# Side-chain swaps in an antibody Fv directed at a DUF3775 protein

The starting design is an antibody Fv that sits across a loop and its flanking helices on a DUF3775 domain-containing protein from Robiginitomaculum sp. All structures and binding outcomes described here are computed predictions, and none comes from an experiment.

Target sequence: MVNMEISPDLVNAIIEHAHAFDVKEAETDPDSGSNPTDDGDLDVLQDTPGDLTGADLRAVIEALNVDQAAELVALMWIGRGEYDGQEWAHAVKRARERATGPTSRYLMGVPMLGDYLQDGLQAVLDAGVRDDA

Starting design: VH: EVQLQESGPSLVKPSQTLSLTCSVTGDSVTNASWSWIRKFPGNKLEYMGYIDLDGFTDYHPSLKSRISITRDTSKNQYYLQLNSVTTEDTATYYCARRKLDYWGQGTSVTVSS VL: DIVLTQSPATLSVTPGDSVSLSCRASQSISNLLHWYQQKSHESPRLLIKYANQLHSGIPSRFSGSGSGTDFTLSINSVETEDFGMYFCQQSSTDIYTFGGGTKLEIK

Structure prediction before any mutation:
């Protein structure tokens, strides 16, 4: 069993937002401004459709508390191979130690963020299953 | 399969800068974190530092003032630079993937006048 | 700094013997302890990761145990190719440290 402060449902929601944002960051693709960016906050952001995906992702990340934010960074690091899923507690501790600026700014600068978060979550869950033996 | 190969001078004079290259094949240098390790005479291993996927570096505290690890993504290489060397820097230098599951063959460096 | 102390410094055995090599950490490192073999003129070779997980391609006569501060590498029925140096390494900190090594030599 993996001991995480951030809920799996919240992580999955962030993954969805991150995948949408990753498509927008490819920007040379005309389809990157698809329907998911037309949410109810459009009146505040009356620019290109891509602006709404960035604002949504930023808002979700910025709503996290300090522990959840560190866990999200640790998931990304595990997903891109910096740490193994078995190193969860260490990766989280290191993410807290290296935090020097907004987590949203850091993570939104990571290419393929959604894929890394998805792979990281899976690796942590897989490590929890092995540890139960 | 990932392969690493060190290259550089085998002899460096005291006070000069030691510069080593690690050539990586089988993966991109941007897809992993990469380390430098050295082995002193007498079989003592020292982890010198690493460069991560963001280009962030972290170094052994005793080396921070004179070490630099960099990479060149177009050449698929990463580098060690160690300034102001002394005879105490004589060692075999290894490059390795950060998880230490893949190592280069090692290159012997002697610091001598 | 986390110091890893390996013992014994040298272990002389006959092929076929079973042996245990010790690594002690100066503070708890959970299961973040890894074992390497290094033969003369070769690079280190990863044997065991996370205290007890056999690395791919490593013979099953190698095994690891322990957690916290006390760790053991065991070799069941030593073979002639097993002679060489053995190192432990911790990954509890981002600047790793290595033990001083145990030399496994033929009696």
């Amino acid at each position: 069993m993996v001991n995480m402060e951030i809920s799996p449902d919240l992580v999955n929601a962030i993954i969805e937002h991150a995948h949408a944002f990753d498509v927008k960051e490819a920007e040379t693709d005309p389809d990157s401004g698809s329907n998911p960016t037309d949410d109810g906050d459009l009146d505040v952001l009356q620019d290109t459709p891509g602006d709404l995906t960035g604002a949504d992702l930023r808002a979700v990340i910025e709503a996290l508390n300090v522990d959840q934010a560190a866990e999200l960074v640790a998931l990304m690091w595990i997903g891109r191979g910096e740490y193994d899923g078995q190193e969860w507690a260490h990766a989280v501790k290191r993410a807290r130690e290296r935090a020097t600026g907004p987590t949203s700014r850091y993570l939104m600068g990571v290419p393929m963020l959604g894929d890394y978060l998805q792979d990281g979550l899976q690796a942590v869950l897989d490590a929890g299953v092995r540890d139960d033996a | 399969e990932v392969q690493l190969q060190e290259s550089g001078p085998s002899l460096v004079k005291p006070s000069q800068t030691l510069s080593l290259t690690c050539s990586v094949t089988g993966d991109s240098v941007t897809n992993a974190s990469w380390s430098w390790i050295r082995k002193f005479p007498g079989n003592k291993l020292e982890y010198m530092g690493y460069i991560d996927l963001d280009g962030f570096t972290d170094y052994h505290p005793s080396l921070k003032s004179r070490i630099s690890i960099t990479r060149d993504t177009s050449k698929n290489q990463y580098y060690l630079q160690l300034n102001s060397v002394t005879t105490e820097d004589t060692a075999t230098y290894y490059c390795a993937r950060r998880k230490l599951d893949y190592w280069g063959q090692g290159t012997s460096v002697t610091v001598s006048s | 700094d986390i110091v890893l102390t390996q013992s014994p410094a040298t272990l002389s055995v006959t092929p076929g013997d079973s042996v245990s090599l010790s690594c002690r950490a100066s503070q708890s490192i959970s299961n973040l302890l890894h074992w390497y073999q290094q033969k003369s003129h070769e690079s280190p070779r990863l044997l065991i990761k996370y205290a007890n997980q056999l690395h791919s391609g490593i013979p099953s006569r190698f095994s690891g145990s322990g957690s916290g501060t006390d760790f053991t590498l065991s070799i069941n029925s030593v073979e002639t190719e097993d002679f060489g140096m053995y190192f432990c390494q911790q990954s509890s900190t981002d600047i790793y440290t290595f033990g001083g090594g145990t030399k496994l030599e033929i009696k």

Numbering is sequential along each chain and follows no antibody scheme. Binder residues are marked VH or VL, and unmarked residues belong to the target.

The second VH loop faces a basic patch, where VH Asp52, VH Asp54 and VH Asp58 form salt bridges with target Arg98, Arg80 and Arg94, respectively. VH Phe56 lies against Arg98, VH Leu53 rests on Arg80 and Glu82, and nearby VH Ser33 hydrogen-bonds to Glu82. In the other domain, VL Tyr50 covers Asp84, Gln86 and Glu87, while VL Asp94 reaches Tyr83, His90 and Arg94. This design is the first baseline, and any mutant that outranks the baseline replaces it.

## 1. Glycine in place of VL Tyr50

With glycine in place of VL Tyr50, the mutant ranks lower. The tyrosine lies across Asp84, Gln86 and Glu87 and hydrogen-bonds to Glu87, whereas glycine makes no lasting contact. Leaving this surface uncovered is the likely cost.

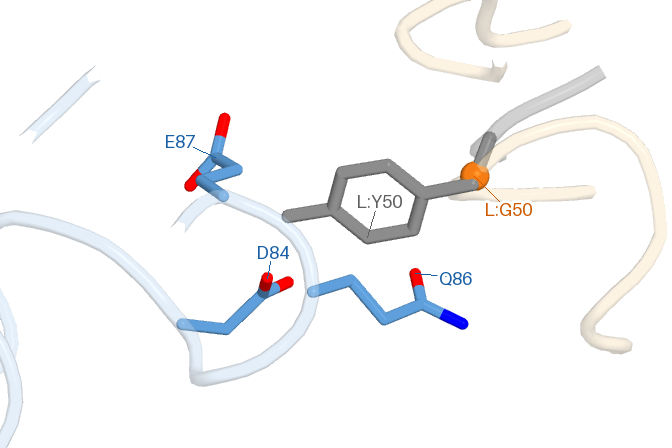
Glycine in place of VL Tyr50, with the old side chain gray, the new residue orange, and target Asp84, Gln86 and Glu87 blue. These views use one predicted model apiece and draw its polar contacts as dashes; the text follows the consensus of the predictions, so the two can differ.

## 2. Tyrosine in place of VL Asp94

Tyrosine in place of VL Asp94 leaves the ranking about level and is not kept. The aspartate's salt bridge to Arg94 and hydrogen bonds to Tyr83 and His90 give way to a tyrosine that leans on His90 and Arg94 and bonds to their backbone. Elsewhere, VH Arg98 and VH Lys99 gain salt bridges to Glu82 and Asp84, while VL Ser91 loses its bond to Glu87. The gains and losses may cancel.

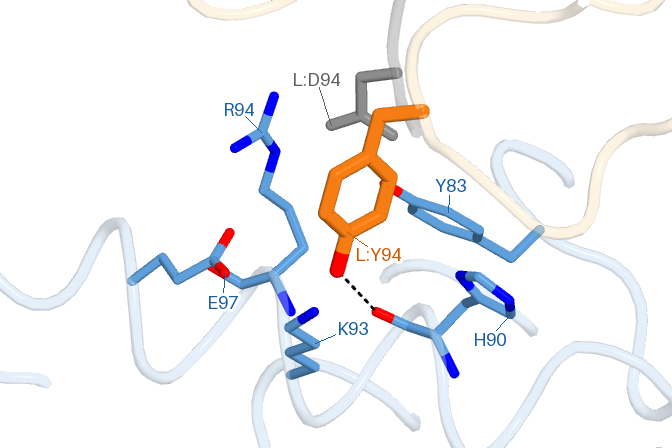
Tyrosine in place of VL Asp94, beside target Tyr83, His90 and Arg94.

## 3. Leucine in place of VL Tyr50

Predicted binding is essentially unchanged by leucine in place of VL Tyr50, so the baseline stands. Leucine still covers Asp84, Gln86 and Glu87, although the hydrogen bond to Glu87 disappears, as do some made by the third VL loop. Set beside the glycine mutant, this suggests that bulk matters more here than the hydroxyl does.

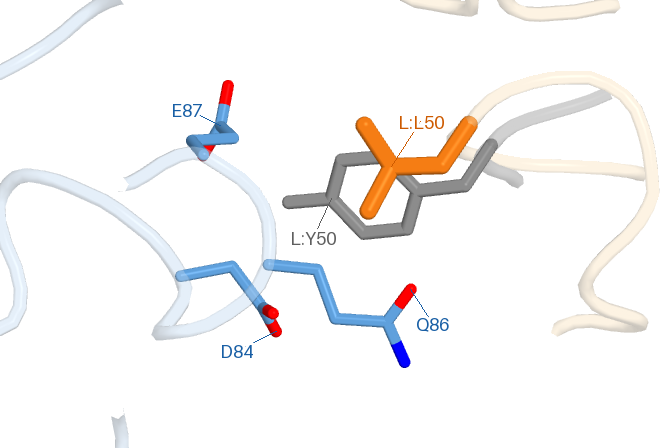
Leucine in place of VL Tyr50, with target Asp84, Gln86 and Glu87.

## 4. Leucine in place of VH Ser33, glycine in place of VL Asp94

Leucine in place of VH Ser33, combined with glycine in place of VL Asp94, is predicted to diminish binding greatly. Neither new residue can reproduce the old side-chain bonds, from serine to Glu82 and from aspartate to Tyr83, His90 and Arg94. The mutant cannot be placed reliably on the target, and the effects of the swaps cannot be separated.

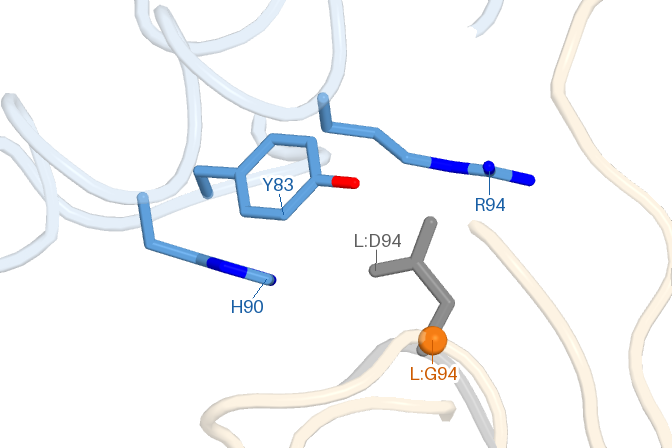
Glycine in place of VL Asp94, overlaid on the baseline pose near target Tyr83, His90 and Arg94.

## 5. Tryptophan in place of VH Asn31, histidine in place of VL Leu32

A mutant with tryptophan in place of VH Asn31 and histidine in place of VL Leu32 ranks far lower. In the baseline, the asparagine only grazes Arg80 and the leucine rests against Glu87. Added bulk at the first site or added polarity at the second could be responsible, but the new pose is too uncertain to tell.

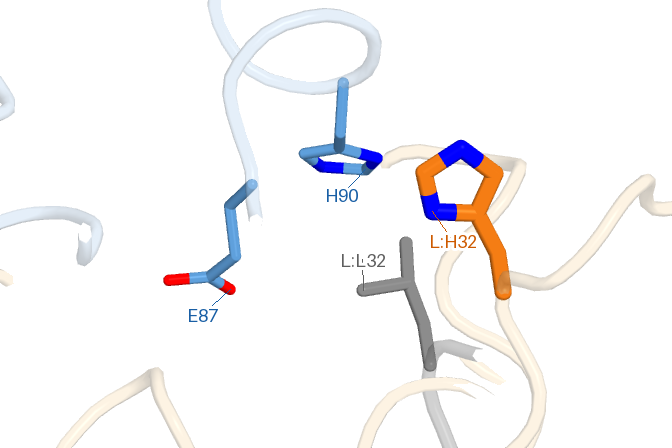
Histidine in place of VL Leu32, with target Glu87 and His90.

## 6. Tyrosine in place of VH Phe56, arginine in place of VL Asp94

Together, tyrosine in place of VH Phe56 and arginine in place of VL Asp94 are predicted to diminish binding sharply. The original residues contact Arg98 and Arg94, respectively, and no dependable pose emerges for their replacements. A positive charge facing target Arg94 is a plausible source of repulsion, though this mutant does not isolate it.

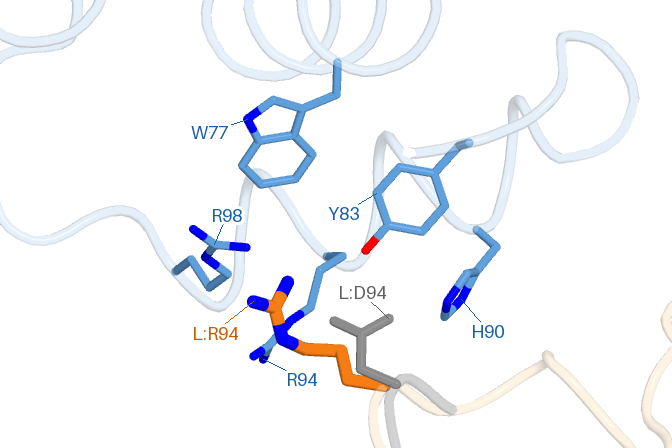
Arginine in place of VL Asp94, overlaid on the baseline pose near target Tyr83, His90, Arg94 and Arg98.

## 7. Glutamine in place of VH Leu53

Glutamine in place of VH Leu53 ranks higher and enters the baseline. Leucine merely rests on Arg80 and Glu82. Glutamine stays against Arg80, hydrogen-bonds to its backbone, and adds a backbone hydrogen bond with Glu82. An amide probably suits this helix end because it can satisfy exposed polar groups that a hydrocarbon only covers.

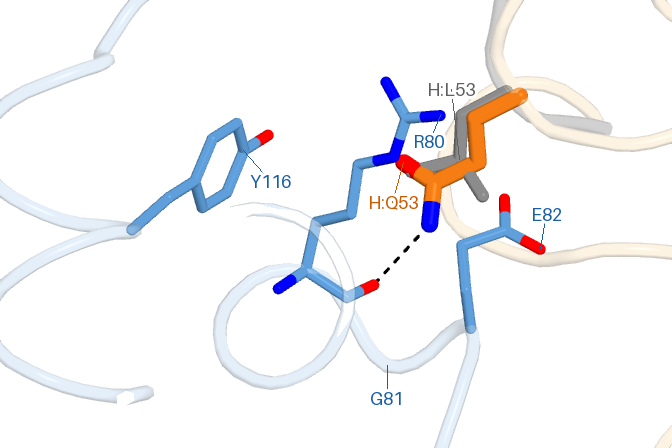
Glutamine in place of VH Leu53, beside target Arg80, Gly81 and Glu82.

## 8. Glutamate in place of VH Asp54

Glutamate in place of VH Asp54 is predicted to diminish binding. In the current baseline, the aspartate bridges both Arg80 and Arg98 and hydrogen-bonds to Tyr106. Glutamate keeps Arg80 and Tyr106 but loses Arg98 and brings its charge close to Glu82. VH Gln53 also trades its backbone bond with Glu82 for a bond to Arg80. The longer side chain seems to carry the carboxylate past its best position.

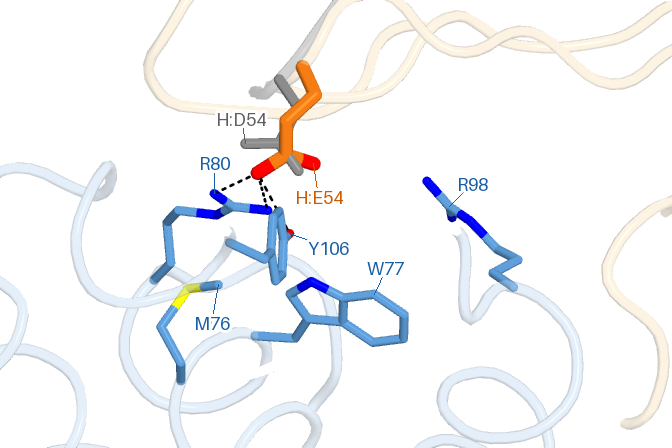
Glutamate in place of VH Asp54, among target Arg80, Arg98 and Tyr106.

## 9. Asparagine in place of VH Asp54, alanine in place of VL Leu32

The design ranks far lower with asparagine in place of VH Asp54 and alanine in place of VL Leu32. The first swap removes the charge that pairs with Arg80 and Arg98, and the second shortens a side chain that now only brushes Gln86 and Glu87. The lost charge is the more obvious suspect, but with paired swaps and no trustworthy pose, the cause stays open.

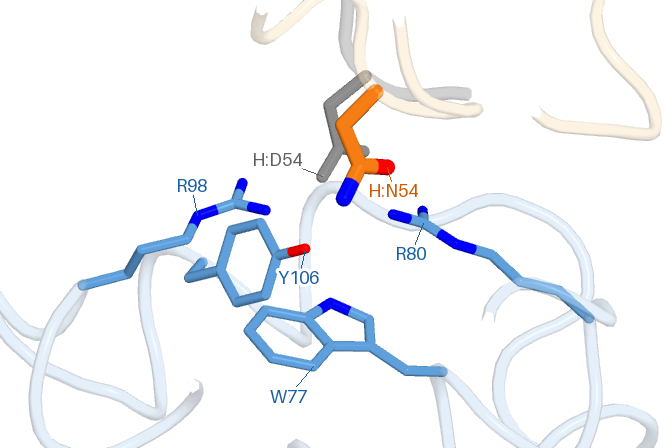
Asparagine in place of VH Asp54, overlaid on the baseline pose near target Arg80, Arg98 and Tyr106.

## 10. Glutamate in place of VH Asp58

Glutamate in place of VH Asp58 is predicted to boost binding and is carried forward. Both acids form a salt bridge with Arg94, and the extra reach may allow better geometry. Across the interface, VL Tyr50 regains a hydrogen bond to Glu87, which could also contribute.

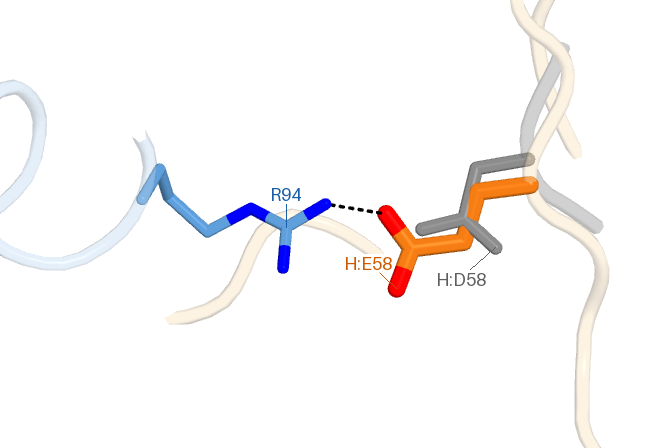
Glutamate in place of VH Asp58, with target Arg94.

## 11. Tryptophan in place of VH Phe56

The mutant bearing tryptophan in place of VH Phe56 ranks lower. Either ring lies against Arg98, and VL Leu32 even gains contact with Glu87, so the contacts do not explain the decline.

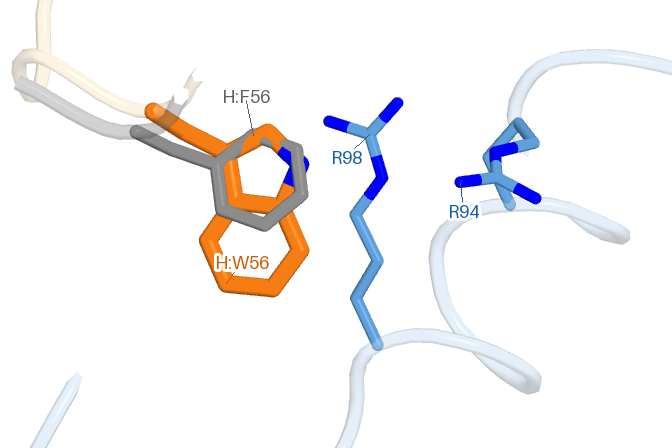
Tryptophan in place of VH Phe56, beside target Arg94 and Arg98.

## 12. Aspartate in place of VL Ser30, phenylalanine in place of VL Asn31

With aspartate in place of VL Ser30 and phenylalanine in place of VL Asn31, the mutant ranks higher, and both swaps are kept. The asparagine's hydrogen bond to Gln86 is replaced by a ring lying against that residue, while VL position 30 has no persistent contact before or after. The ring is the visible change, but a longer-range effect of the added charge cannot be excluded.

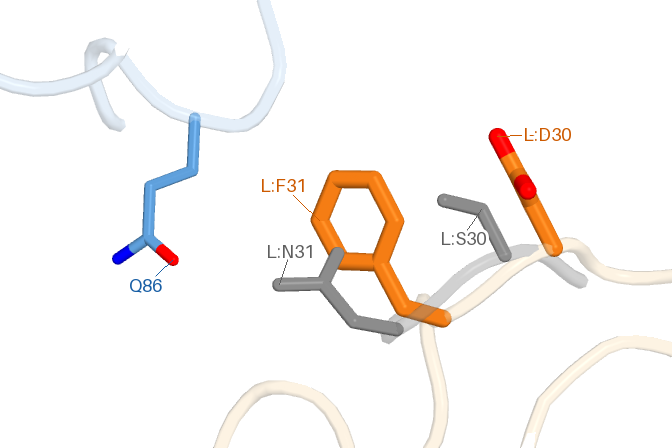
Aspartate in place of VL Ser30 and phenylalanine in place of VL Asn31, with target Gln86.

## 13. Tryptophan in place of VH Phe56, on the updated baseline

On this baseline too, tryptophan in place of VH Phe56 is predicted to diminish binding. Contact with Arg98 persists, and VL Tyr50 gains a backbone hydrogen bond with Arg130. The repeated result suggests that the larger ring fits less well, in a way the contacts do not reveal.

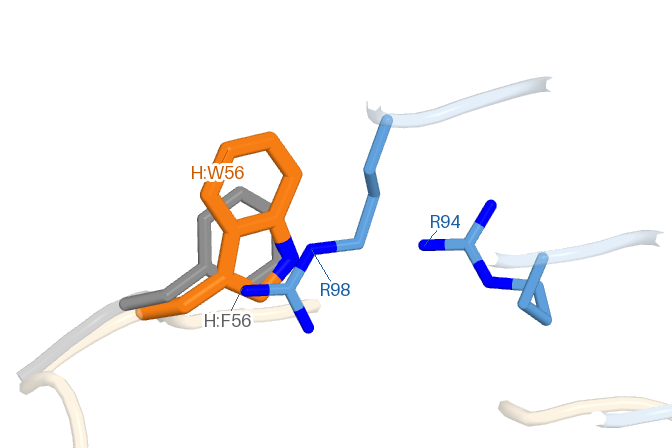
Tryptophan in place of VH Phe56, with target Arg94 and Arg98.

## 14. Asparagine in place of VL Thr93

Asparagine in place of VL Thr93 is predicted to boost binding, and this mutant becomes the baseline. Old and new residues alike make only glancing contact with His90, which leaves the gain unexplained.

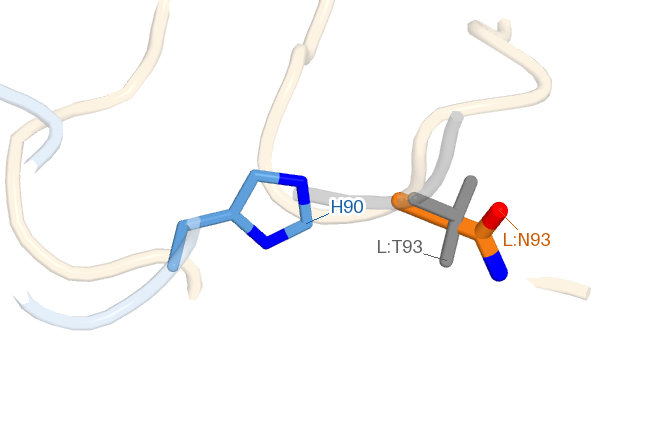
Asparagine in place of VL Thr93, near target His90.

## 15. Isoleucine in place of VH Phe56

Isoleucine in place of VH Phe56 ranks far lower. Where phenylalanine lies against Arg98, isoleucine hardly reaches it, and VL Asp94 also loses its packing against Tyr83. Hydrophobicity alone appears insufficient, perhaps because a branched chain cannot offer arginine the flat face of a ring.

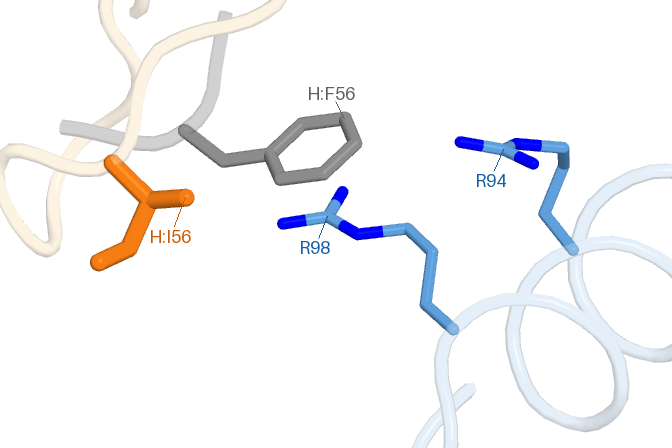
Isoleucine in place of VH Phe56, beside target Arg94 and Arg98.

## 16. Tyrosine in place of VH Phe56

The ranking holds about steady with tyrosine in place of VH Phe56, and phenylalanine is retained. Both rings rest on Arg98, consistent with a preference for a single aromatic ring. This tolerance points to the VL arginine as the likelier problem in mutant 6, although the baseline has changed since then.

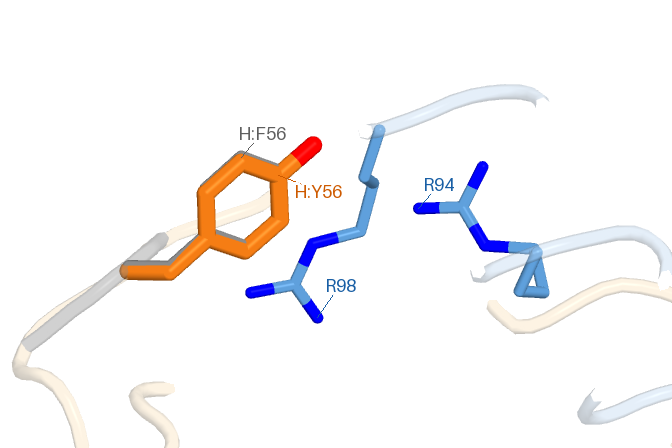
Tyrosine in place of VH Phe56, with target Arg94 and Arg98.

## The resulting design and the target's preferences

The best design overall is mutant 14, which ranks far higher than the start and has a confidently predicted interface. It carries glutamine in place of VH Leu53, glutamate in place of VH Asp58, aspartate in place of VL Ser30, phenylalanine in place of VL Asn31 and asparagine in place of VL Thr93.

Final design: VH: EVQLQESGPSLVKPSQTLSLTCSVTGDSVTNASWSWIRKFPGNKLEYMGYIDQDGFTEYHPSLKSRISITRDTSKNQYYLQLNSVTTEDTATYYCARRKLDYWGQGTSVTVSS VL: DIVLTQSPATLSVTPGDSVSLSCRASQSIDFLLHWYQQKSHESPRLLIKYANQLHSGIPSRFSGSGSGTDFTLSINSVETEDFGMYFCQQSSNDIYTFGGGTKLEIK

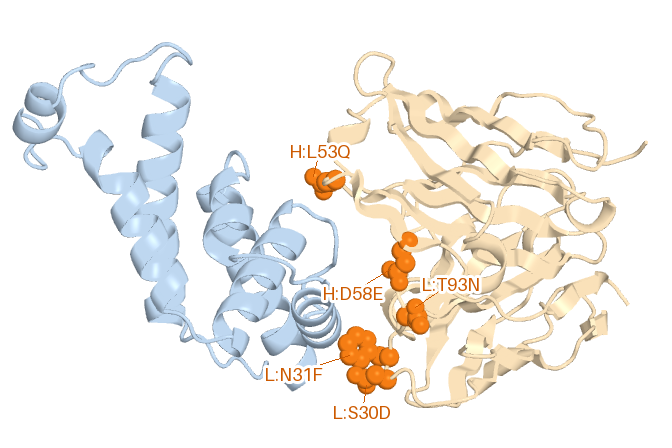
The final complex, with the target pale blue, the binder pale orange and the side chains that differ from the start as orange spheres.

The predictions favor a binder that matches the target's charges patch by patch. Target Arg98, Arg80 and Arg94 are met by VH Asp52, VH Asp54 and VH Glu58, with VL Asp94 also engaging Arg94. Acid length matters, with aspartate preferred at VH position 54 and glutamate at VH position 58. In the final model, the acidic Glu82 and Asp84 pair with VH Arg98 and VH Lys99, although no mutant tests those positions.

Around these charges, the predictions favor glutamine at VH position 53 to bond with the target backbone, phenylalanine or tyrosine at VH position 56 against Arg98, and a side chain as substantial as tyrosine or leucine at VL position 50. VL Asp30 and VL Phe31 are favored as a pair, and VL Asn93 for no evident structural reason.

The swaps to avoid are glycine at VL position 50, glutamate at VH position 54, and tryptophan or especially isoleucine at VH position 56. VL position 94 tolerates tyrosine, but glycine or arginine there warrants caution, as do a neutral VH position 54 and the swaps at VH Asn31, VH Ser33 and VL Leu32. Each of these appears only in a double mutant, and each of those mutants is predicted to bind far more weakly.